Nanobody changes at the beta sheet of an ApaG domain

An arginine stood out from one strand of the target, an ApaG domain from Akkermansiaceae, placing a positive charge beside a hydrophobic patch of methionine, leucine and phenylalanine. All structures and outcomes here were computed by a structure prediction model rather than measured, and real binding may differ.

Target sequence: MSTKSHSLPVYAPLEMRLVMSGVQAIRRPRPIYRTLFRISICNNGAHPVRLLGRKWTLRERNGNTRIIEASKVFNDYPTLAPGAVFSCSGCHEFDSPPVSMELRLFGNDELGTPFISSPLHFPRSCFQS

Starting nanobody (VHH): QVQLQESGGGLVQAGGSLRLSCAASGSISDLLYVGWYRQAPGKQRELVAHSLGNVVIDYADSVKGRFTISRDNAKNTVYLQMNSLKPEDTAVYYCNAEFIYGGSDSTEYWGQGTQVTVSS

Co-folded model of the target and the binder:
């Protein structure tokens, strides 16, 4: 299994949706910005798939960009039957106001063929304060 | 590692009130998400109310205006206040909580459930 997922074929039937989100400024006198989110993941395909990992691309006002690529999807390896939904919550912390967040998931199809999802782009409105 | 235990269920007449408690075995300061779900016999489990941090709270249409989610960090407990109860609210109620797990992820926990029975 590749530790880098950018060359994998896209599994288009994997649909991600942002269910809830919010941003908190915490810790004074220098604020830390925490983005909270809940995401639903649906397999709209005809066959089960197993999710194995995630890739976050995060940008913030100070120009910093972070790429986080790791195994597990919200501390689990879910298998999604056709039509199944997996919901999960998380957060990211930033040293300056966040400006974009993008999530991709990677996994294997029913034949064991590796894939990556289409991206979930958080709407710009999620980051307005 | 965290255990959740619901309590406060019971038998109540229509129009009555109950407060469900979901006690955590540890601090809820890292509580990211809490959801209250219910399951009536022969039906799928359904969402009743949920919250994400202190920033977003949402309710199922069937309970809006009658139910209120809240928490008490000192007691490590989440609550569901249920007013104006109806027979169709009869179900086993479960709390679901997700705690911050390093970086972007959370760890999910479920309670064992508490029975609510509303008689007419």
């Amino acid at each position: 299994m590749s530790t880098k997922s950018h060359s994998l074929p896209v599994y288009a039937p994997l649909e991600m949706r942002l269910v809830m989100s919010g941003v908190q400024a915490i810790r004074r006198p220098r604020p830390i910005y925490r983005t909270l989110f809940r995401i639903s993941i649906c397999n709209n395909g005809a066959h089960p798939v197993r999710l194995l990992g995630r890739k976050w691309t995060l940008r913030e006002r100070n120009g910093n960009t972070r790429i986080i690529e790791a195994s597990k999807v919200f501390n689990d390896y879910p298998t999604l039957a056709p039509g199944a939904v997996f919901s999960c919550s998380g957060c990211h912390e930033f040293d300056s106001p966040p400006v974009s967040m993008e999530l991709r998931l990677f996994g294997n199809d029913e034949l064991g063929t590796p894939f990556i999802s289409s991206p979930l782009h958080f709407p710009r409105s999620c980051f307005q304060s | 590692q965290v255990q959740l235990q619901e309590s406060g269920g019971g038998l109540v007449q229509a129009g009555g009130s109950l407060r469900l408690s979901c006690a955590a075995s540890g601090s809820i300061s890292d509580l990211l998400y809490v959801g209250w779900y219910r399951q009536a016999p022969g039906k799928q489990r359904e969402l009743v109310a949920h919250s994400l941090g202190n920033v977003v709270i949402d309710y199922a249409d069937s309970v809006k205006g009658r139910f209120t989610i809240s928490r008490d960090n000192a007691k490590n407990t989440v609550y569901l206040q249920m007013n104006s109860l109806k027979p169709e609210d009869t179900a086993v109620y479960y709390c679901n909580a997700e705690f911050i797990y390093g970086g972007s992820d959370s760890t999910e926990y479920w309670g064992q459930g508490t029975q609510v029975t509303v008689s007419s």

Numbering runs sequentially along each chain, not by an antibody scheme. At the start, the binder's CDR2 covered the hydrophobic patch, CDR1 lay against target Leu36 and Arg38, and CDR3 ran along target Ser89 to Cys91. Each design was compared with the baseline, the best design up to that point.

The first design changed binder Val56, which rested on target Met20, to Gly. It outperformed the starting sequence in silico and became the baseline. Gly56 only grazed Met20, but binder Asn54 gained a hydrogen bond to target Gln24, and binder Val55 moved from Gln24 to Gly22. Glycine's flexibility may have let the CDR2 turn settle better.

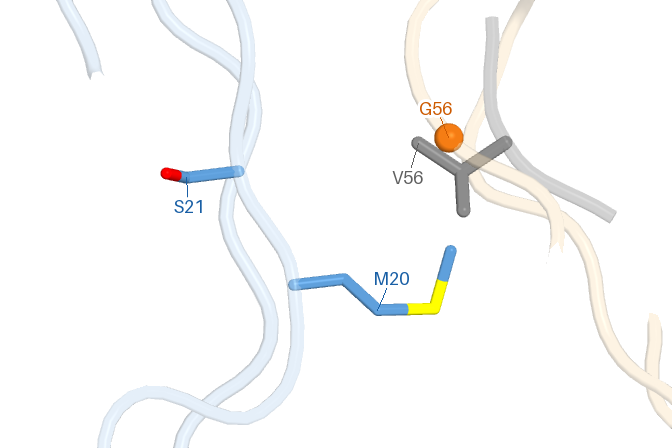
Val56 to Gly beside target Met20 and Ser21, with the old side chain gray, the new residue orange and the target blue. Only one of the repeated predictions is pictured each time, with dashes for its possible hydrogen bonds; the text counts only contacts that most of the models share.

Binder Leu52, nestled against target Met20, Leu36 and Phe37, was changed to Val. The calculation strongly disfavored this. Valine reached the same residues, but binder Asn54 and Val55 lost packing against target Gln24 and Leu36, suggesting that the shorter, beta-branched side chain disturbed the seating of CDR2.

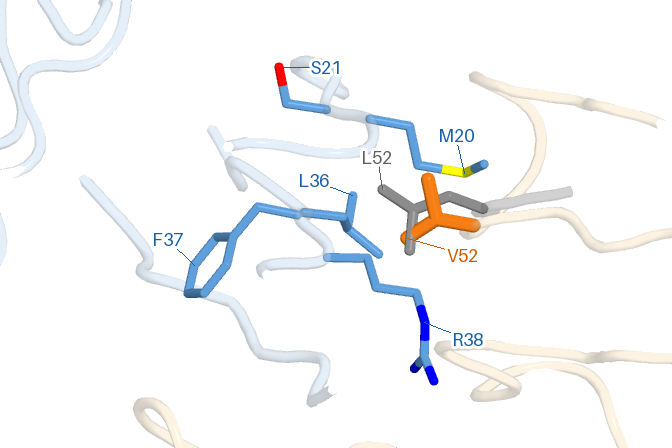
Leu52 to Val among target Met20, Leu36 and Phe37.

Another design combined Leu52 to Phe, on the hydrophobic patch, with Asp105 to Gly and Ser106 to Arg. Asp105 had formed a salt bridge with target Arg54 and touched Phe74, while Ser106 hydrogen bonded to the target's Ser89 backbone. The design fell far below the baseline in silico. Gly105 and Arg106 made little contact, and Phe52 extended to Ser89 while binder Leu32 lost Ser89 and Gly90. The ring may have crowded Leu32, though its effect was not isolated.

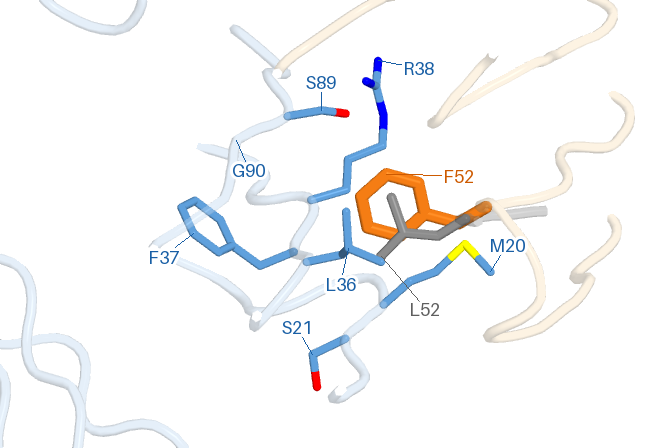
Leu52 to Phe near target Met20, Leu36, Phe37 and Ser89.

Leu52 to Thr, Val55 to Thr and Asp105 to Tyr were tried together. These binder residues had touched, respectively, the target's hydrophobic patch, its Gly22 and Leu36, and its Arg54 and Phe74. The combination was heavily disfavored by the calculation. The binder could not be placed reliably, so a penalty for hydroxyl groups on the patch remained a guess.

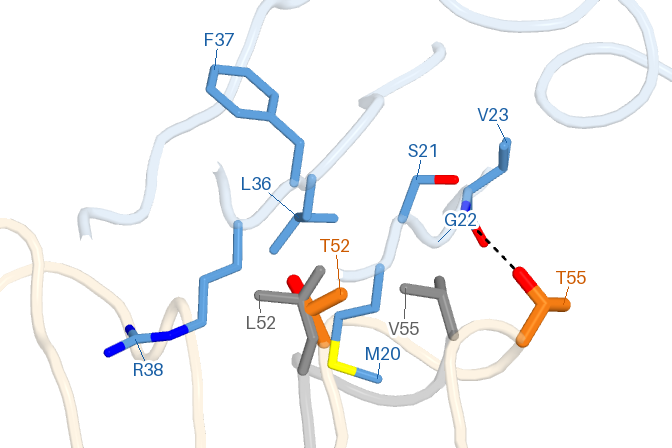
Leu52 to Thr and Val55 to Thr near target Met20, Gly22 and Leu36.

Tyr33 to Trp and Glu98 to Gln altered two binder partners of target Arg38. Tyr33 had leaned on it, and Glu98 had paired with its charge while hydrogen bonding to target Ser89. This design underperformed in silico. Trp33 still lay against Arg38, but neutral Gln98 lost the salt bridge and hydrogen bonds. Leaving the arginine without an acidic partner was one plausible cost.

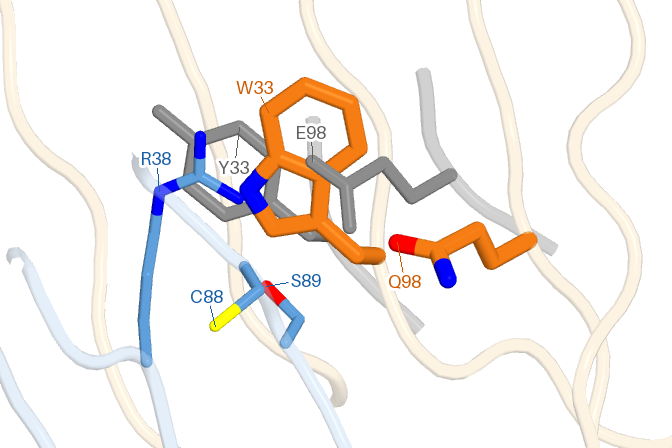
Glu98 to Gln and Tyr33 to Trp beside target Arg38 and Ser89.

Next, binder Glu98, the partner of Arg38 and Ser89, was changed to Ala, along with Gly102 to Asp and Thr107 to Lys at positions without lasting target contact. The calculation favored the design, and all three changes were carried forward. The new residues scarcely met the target, but binder Glu108 took over the salt bridge to Arg38, which probably made Glu98 dispensable. No single change could be credited.

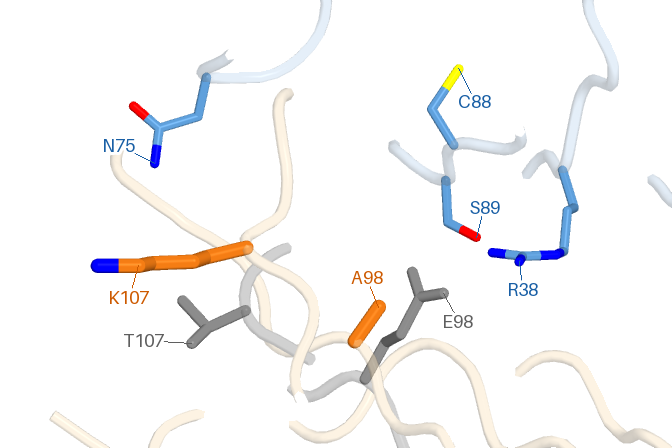
Glu98 to Ala and Thr107 to Lys near target Arg38, Asn75 and Ser89.

Tyr33 to Gln, Asn96 to Trp and Ser104 to Ile followed. In the baseline, Tyr33 and Asn96 hydrogen bonded to target Arg38, while Ser104 paired backbones with target Cys91 and touched His92. In silico, the design underperformed by a wide margin. Gln33 bonded to Arg38 and Ser89, Trp96 made no stable contact, and Ile104 met target Arg54, Phe74 and Cys88. The binder shifted and its Leu32 lost its packing, perhaps to accommodate the added bulk.

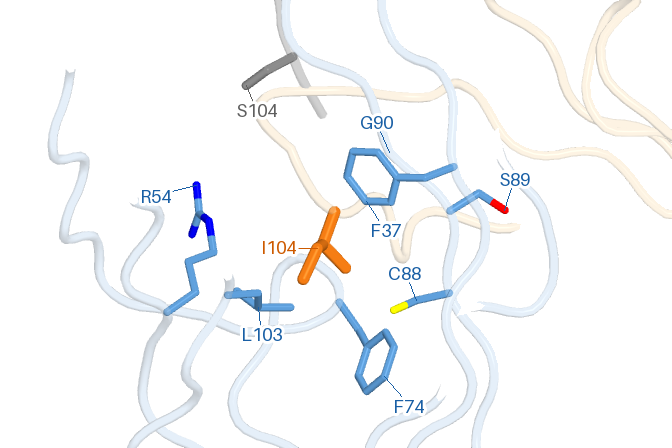
Ser104 to Ile near target Arg54, Phe74 and Cys88, with the old binder overlaid on the new pose.

Binder Ser104, beside target Cys91 and His92, was then changed to Gly alone. The calculation showed no real preference. The His92 contact disappeared, but the bond to Cys91 survived, presumably because backbone pairing needs no side chain.

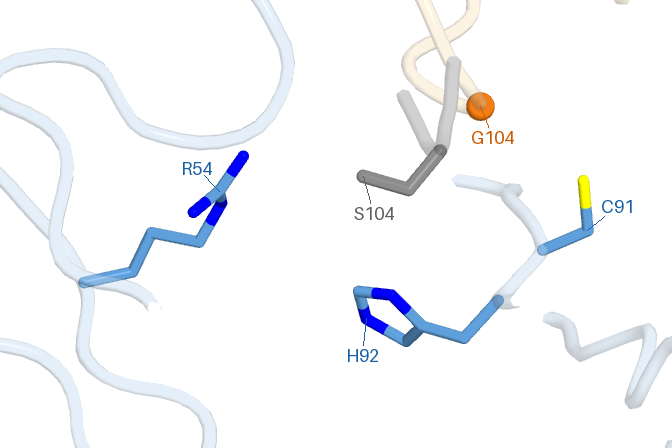
Ser104 to Gly beside target Arg54, Cys91 and His92.

Leu32 to Phe was combined with Asp58 to Ile and Asp105 to Leu. Leu32 had rested on target Leu36, Ser89 and Gly90, Asp58 had brushed Met20, and Asp105 had held Arg54 and Phe74. The calculation disfavored this design sharply. Phe32 kept the same partners, Ile58 pressed on Met20, and Leu105 reached target Phe37, Arg54 and Cys88. However, binder Val55 lost Leu36 and binder Ser104 lost Cys91 and His92, so the larger side chains may have displaced their neighbors.

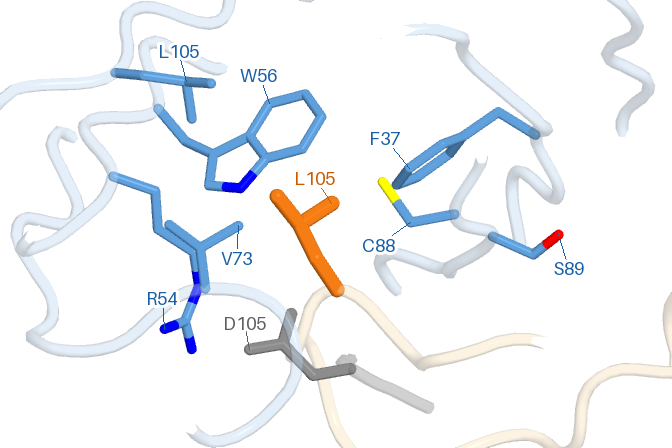
Asp105 to Leu among target Phe37, Arg54 and Cys88.

Binder Gly103, in faint contact with target Cys91, was changed to Ser. The design was about level with the baseline in silico and was not kept. Ser103 stayed peripheral, and a new hydrogen bond from binder Ser104 to target Arg54 brought no evident benefit.

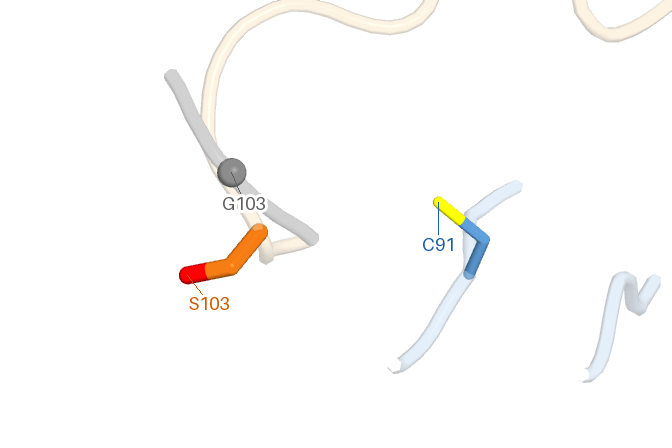
Gly103 to Ser beside target Cys91.

In CDR2, Val55 to Ser was paired with Ile57 to Val. Val55 had sat against target Gly22 and Leu36, whereas Ile57 only skimmed Met20. The pair underperformed in silico. Val57 skimmed Met20 as before, but Ser55 left the target and binder Asn54 lost its bond to Gln24. Losing hydrophobic packing at position 55 seemed the likelier cause.

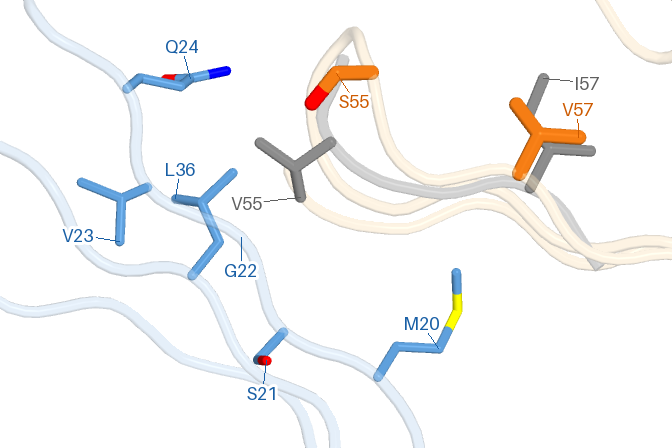
Val55 to Ser and Ile57 to Val near target Met20, Gly22, Gln24 and Leu36.

Binder Asp105, which engaged target Arg54 and Phe74, was changed to Ser by itself. The computed outcome hardly moved, and the baseline stood. Ser105 kept the Phe74 contact without the salt bridge, suggesting that this charge pair added little, as is common when water competes for the charges.

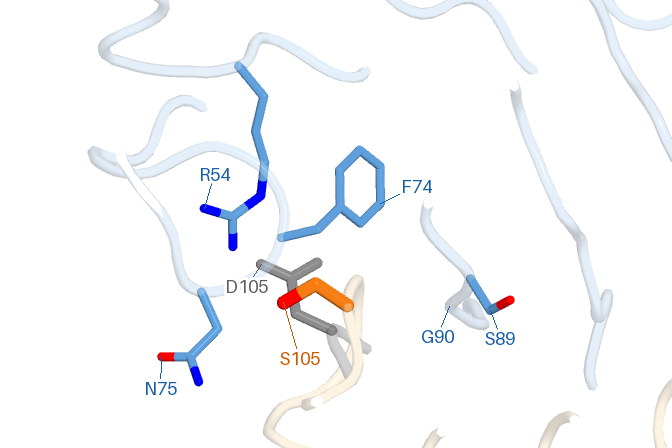
Asp105 to Ser beside target Arg54 and Phe74.

Tyr33 to Trp, Gly56 to Trp and Asp58 to Met enlarged three binder residues. Tyr33 had lain against target Arg38 and hydrogen bonded to it, and the other two had lightly touched Met20. This design greatly underperformed in silico. Trp33 lost the hydrogen bond, Met58 rested on Met20, and Trp56 spread over target Met20 and Gly22 through Gln24. Binder Asn54 lost its Gln24 bond and Val55 its packing, consistent with crowding of the CDR2 turn.

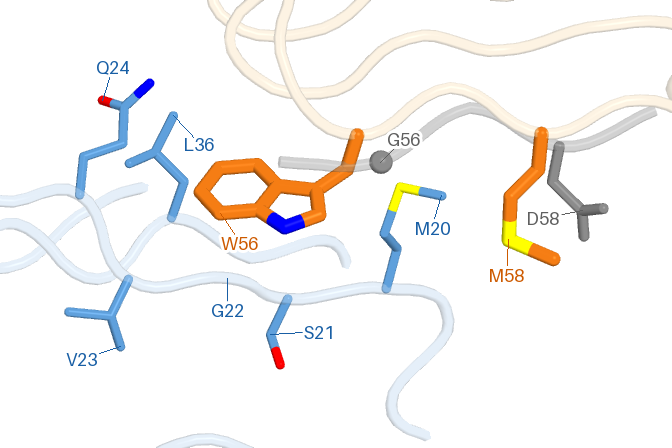
Gly56 to Trp and Asp58 to Met near target Met20, Gly22, Val23 and Gln24.

Binder Tyr101, which grazed target Asn75, was changed to Gly, and Asp105, the partner of Arg54 and Phe74, to Pro. The calculation neither favored nor disfavored the pair, which was not retained. Gly101 lost contact, and Pro105 touched target Phe74 and Cys88. Hydrogen bonds to target Cys91 and Ser89 were lost, perhaps offset as binder Ile100 met target Arg34 and the binder's Ser104 backbone bonded to Arg54.

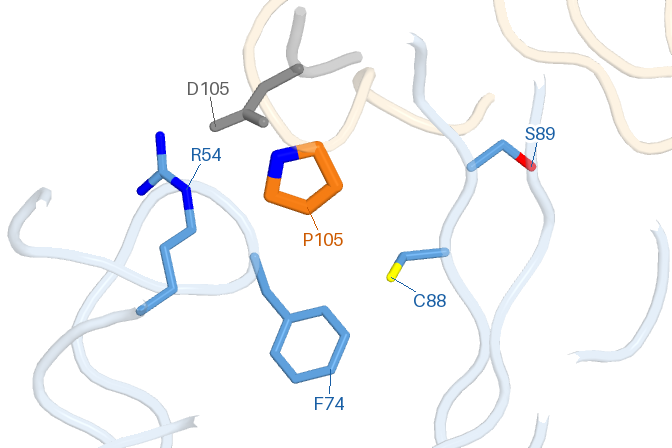
Asp105 to Pro near target Arg54, Phe74 and Cys88.

Ser106 to Ala was made with Glu108 to Asp. Ser106 had hydrogen bonded to the backbone of target Ser89, and Glu108 had bridged to target Arg38. The design outperformed the baseline in silico and replaced it. Ala106 lay against Ser89 and paired backbones with it, while Asp108 kept the salt bridge. Closer strand pairing or the shorter, less mobile acid may have helped, but the changes were not tested separately.

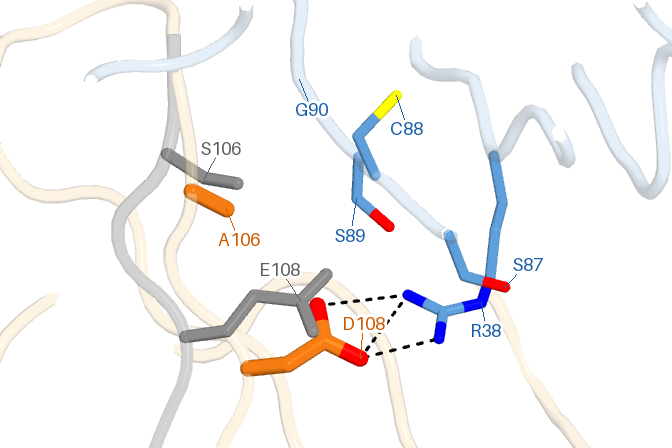
Ser106 to Ala and Glu108 to Asp beside target Arg38 and Ser89.

That design was the best overall and far outperformed the start in silico, with a confidently predicted interface. It carried Val56 to Gly, Glu98 to Ala, Gly102 to Asp, Ser106 to Ala, Thr107 to Lys and Glu108 to Asp.

Final sequence: QVQLQESGGGLVQAGGSLRLSCAASGSISDLLYVGWYRQAPGKQRELVAHSLGNVGIDYADSVKGRFTISRDNAKNTVYLQMNSLKPEDTAVYYCNAAFIYDGSDAKDYWGQGTQVTVSS

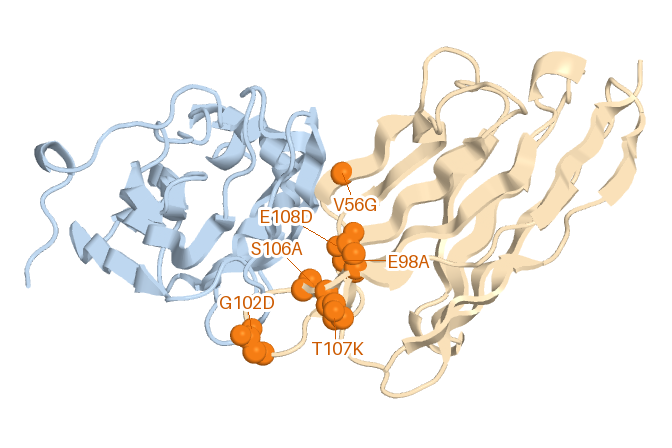
The final complex, with the target pale blue, the binder pale orange and side chains that differ from the start as orange spheres.

On the target's Met20, Leu36 and Phe37 patch, the predictions favored medium-sized hydrophobic side chains: Leu at binder position 52, flanked by Leu32 and Val55. Gly was preferred at 56, with binder Asn54 bonding to target Gln24. For target Arg38, favored designs supplied Tyr33, Asn96 and an acidic partner, which was Asp108 in the best case. Along target Ser89 to Cys91, they had small residues at binder positions 104 and 106 pairing through the backbone, while the charge at 105 appeared optional.

The calculation disfavored designs that shortened or enlarged Leu52, made position 55 polar, or left Arg38 without an acid. It also disfavored combinations adding bulk at binder positions 32, 33, 56, 96 or 104, where new packing often came at the expense of existing contacts, although those changes were never tested singly.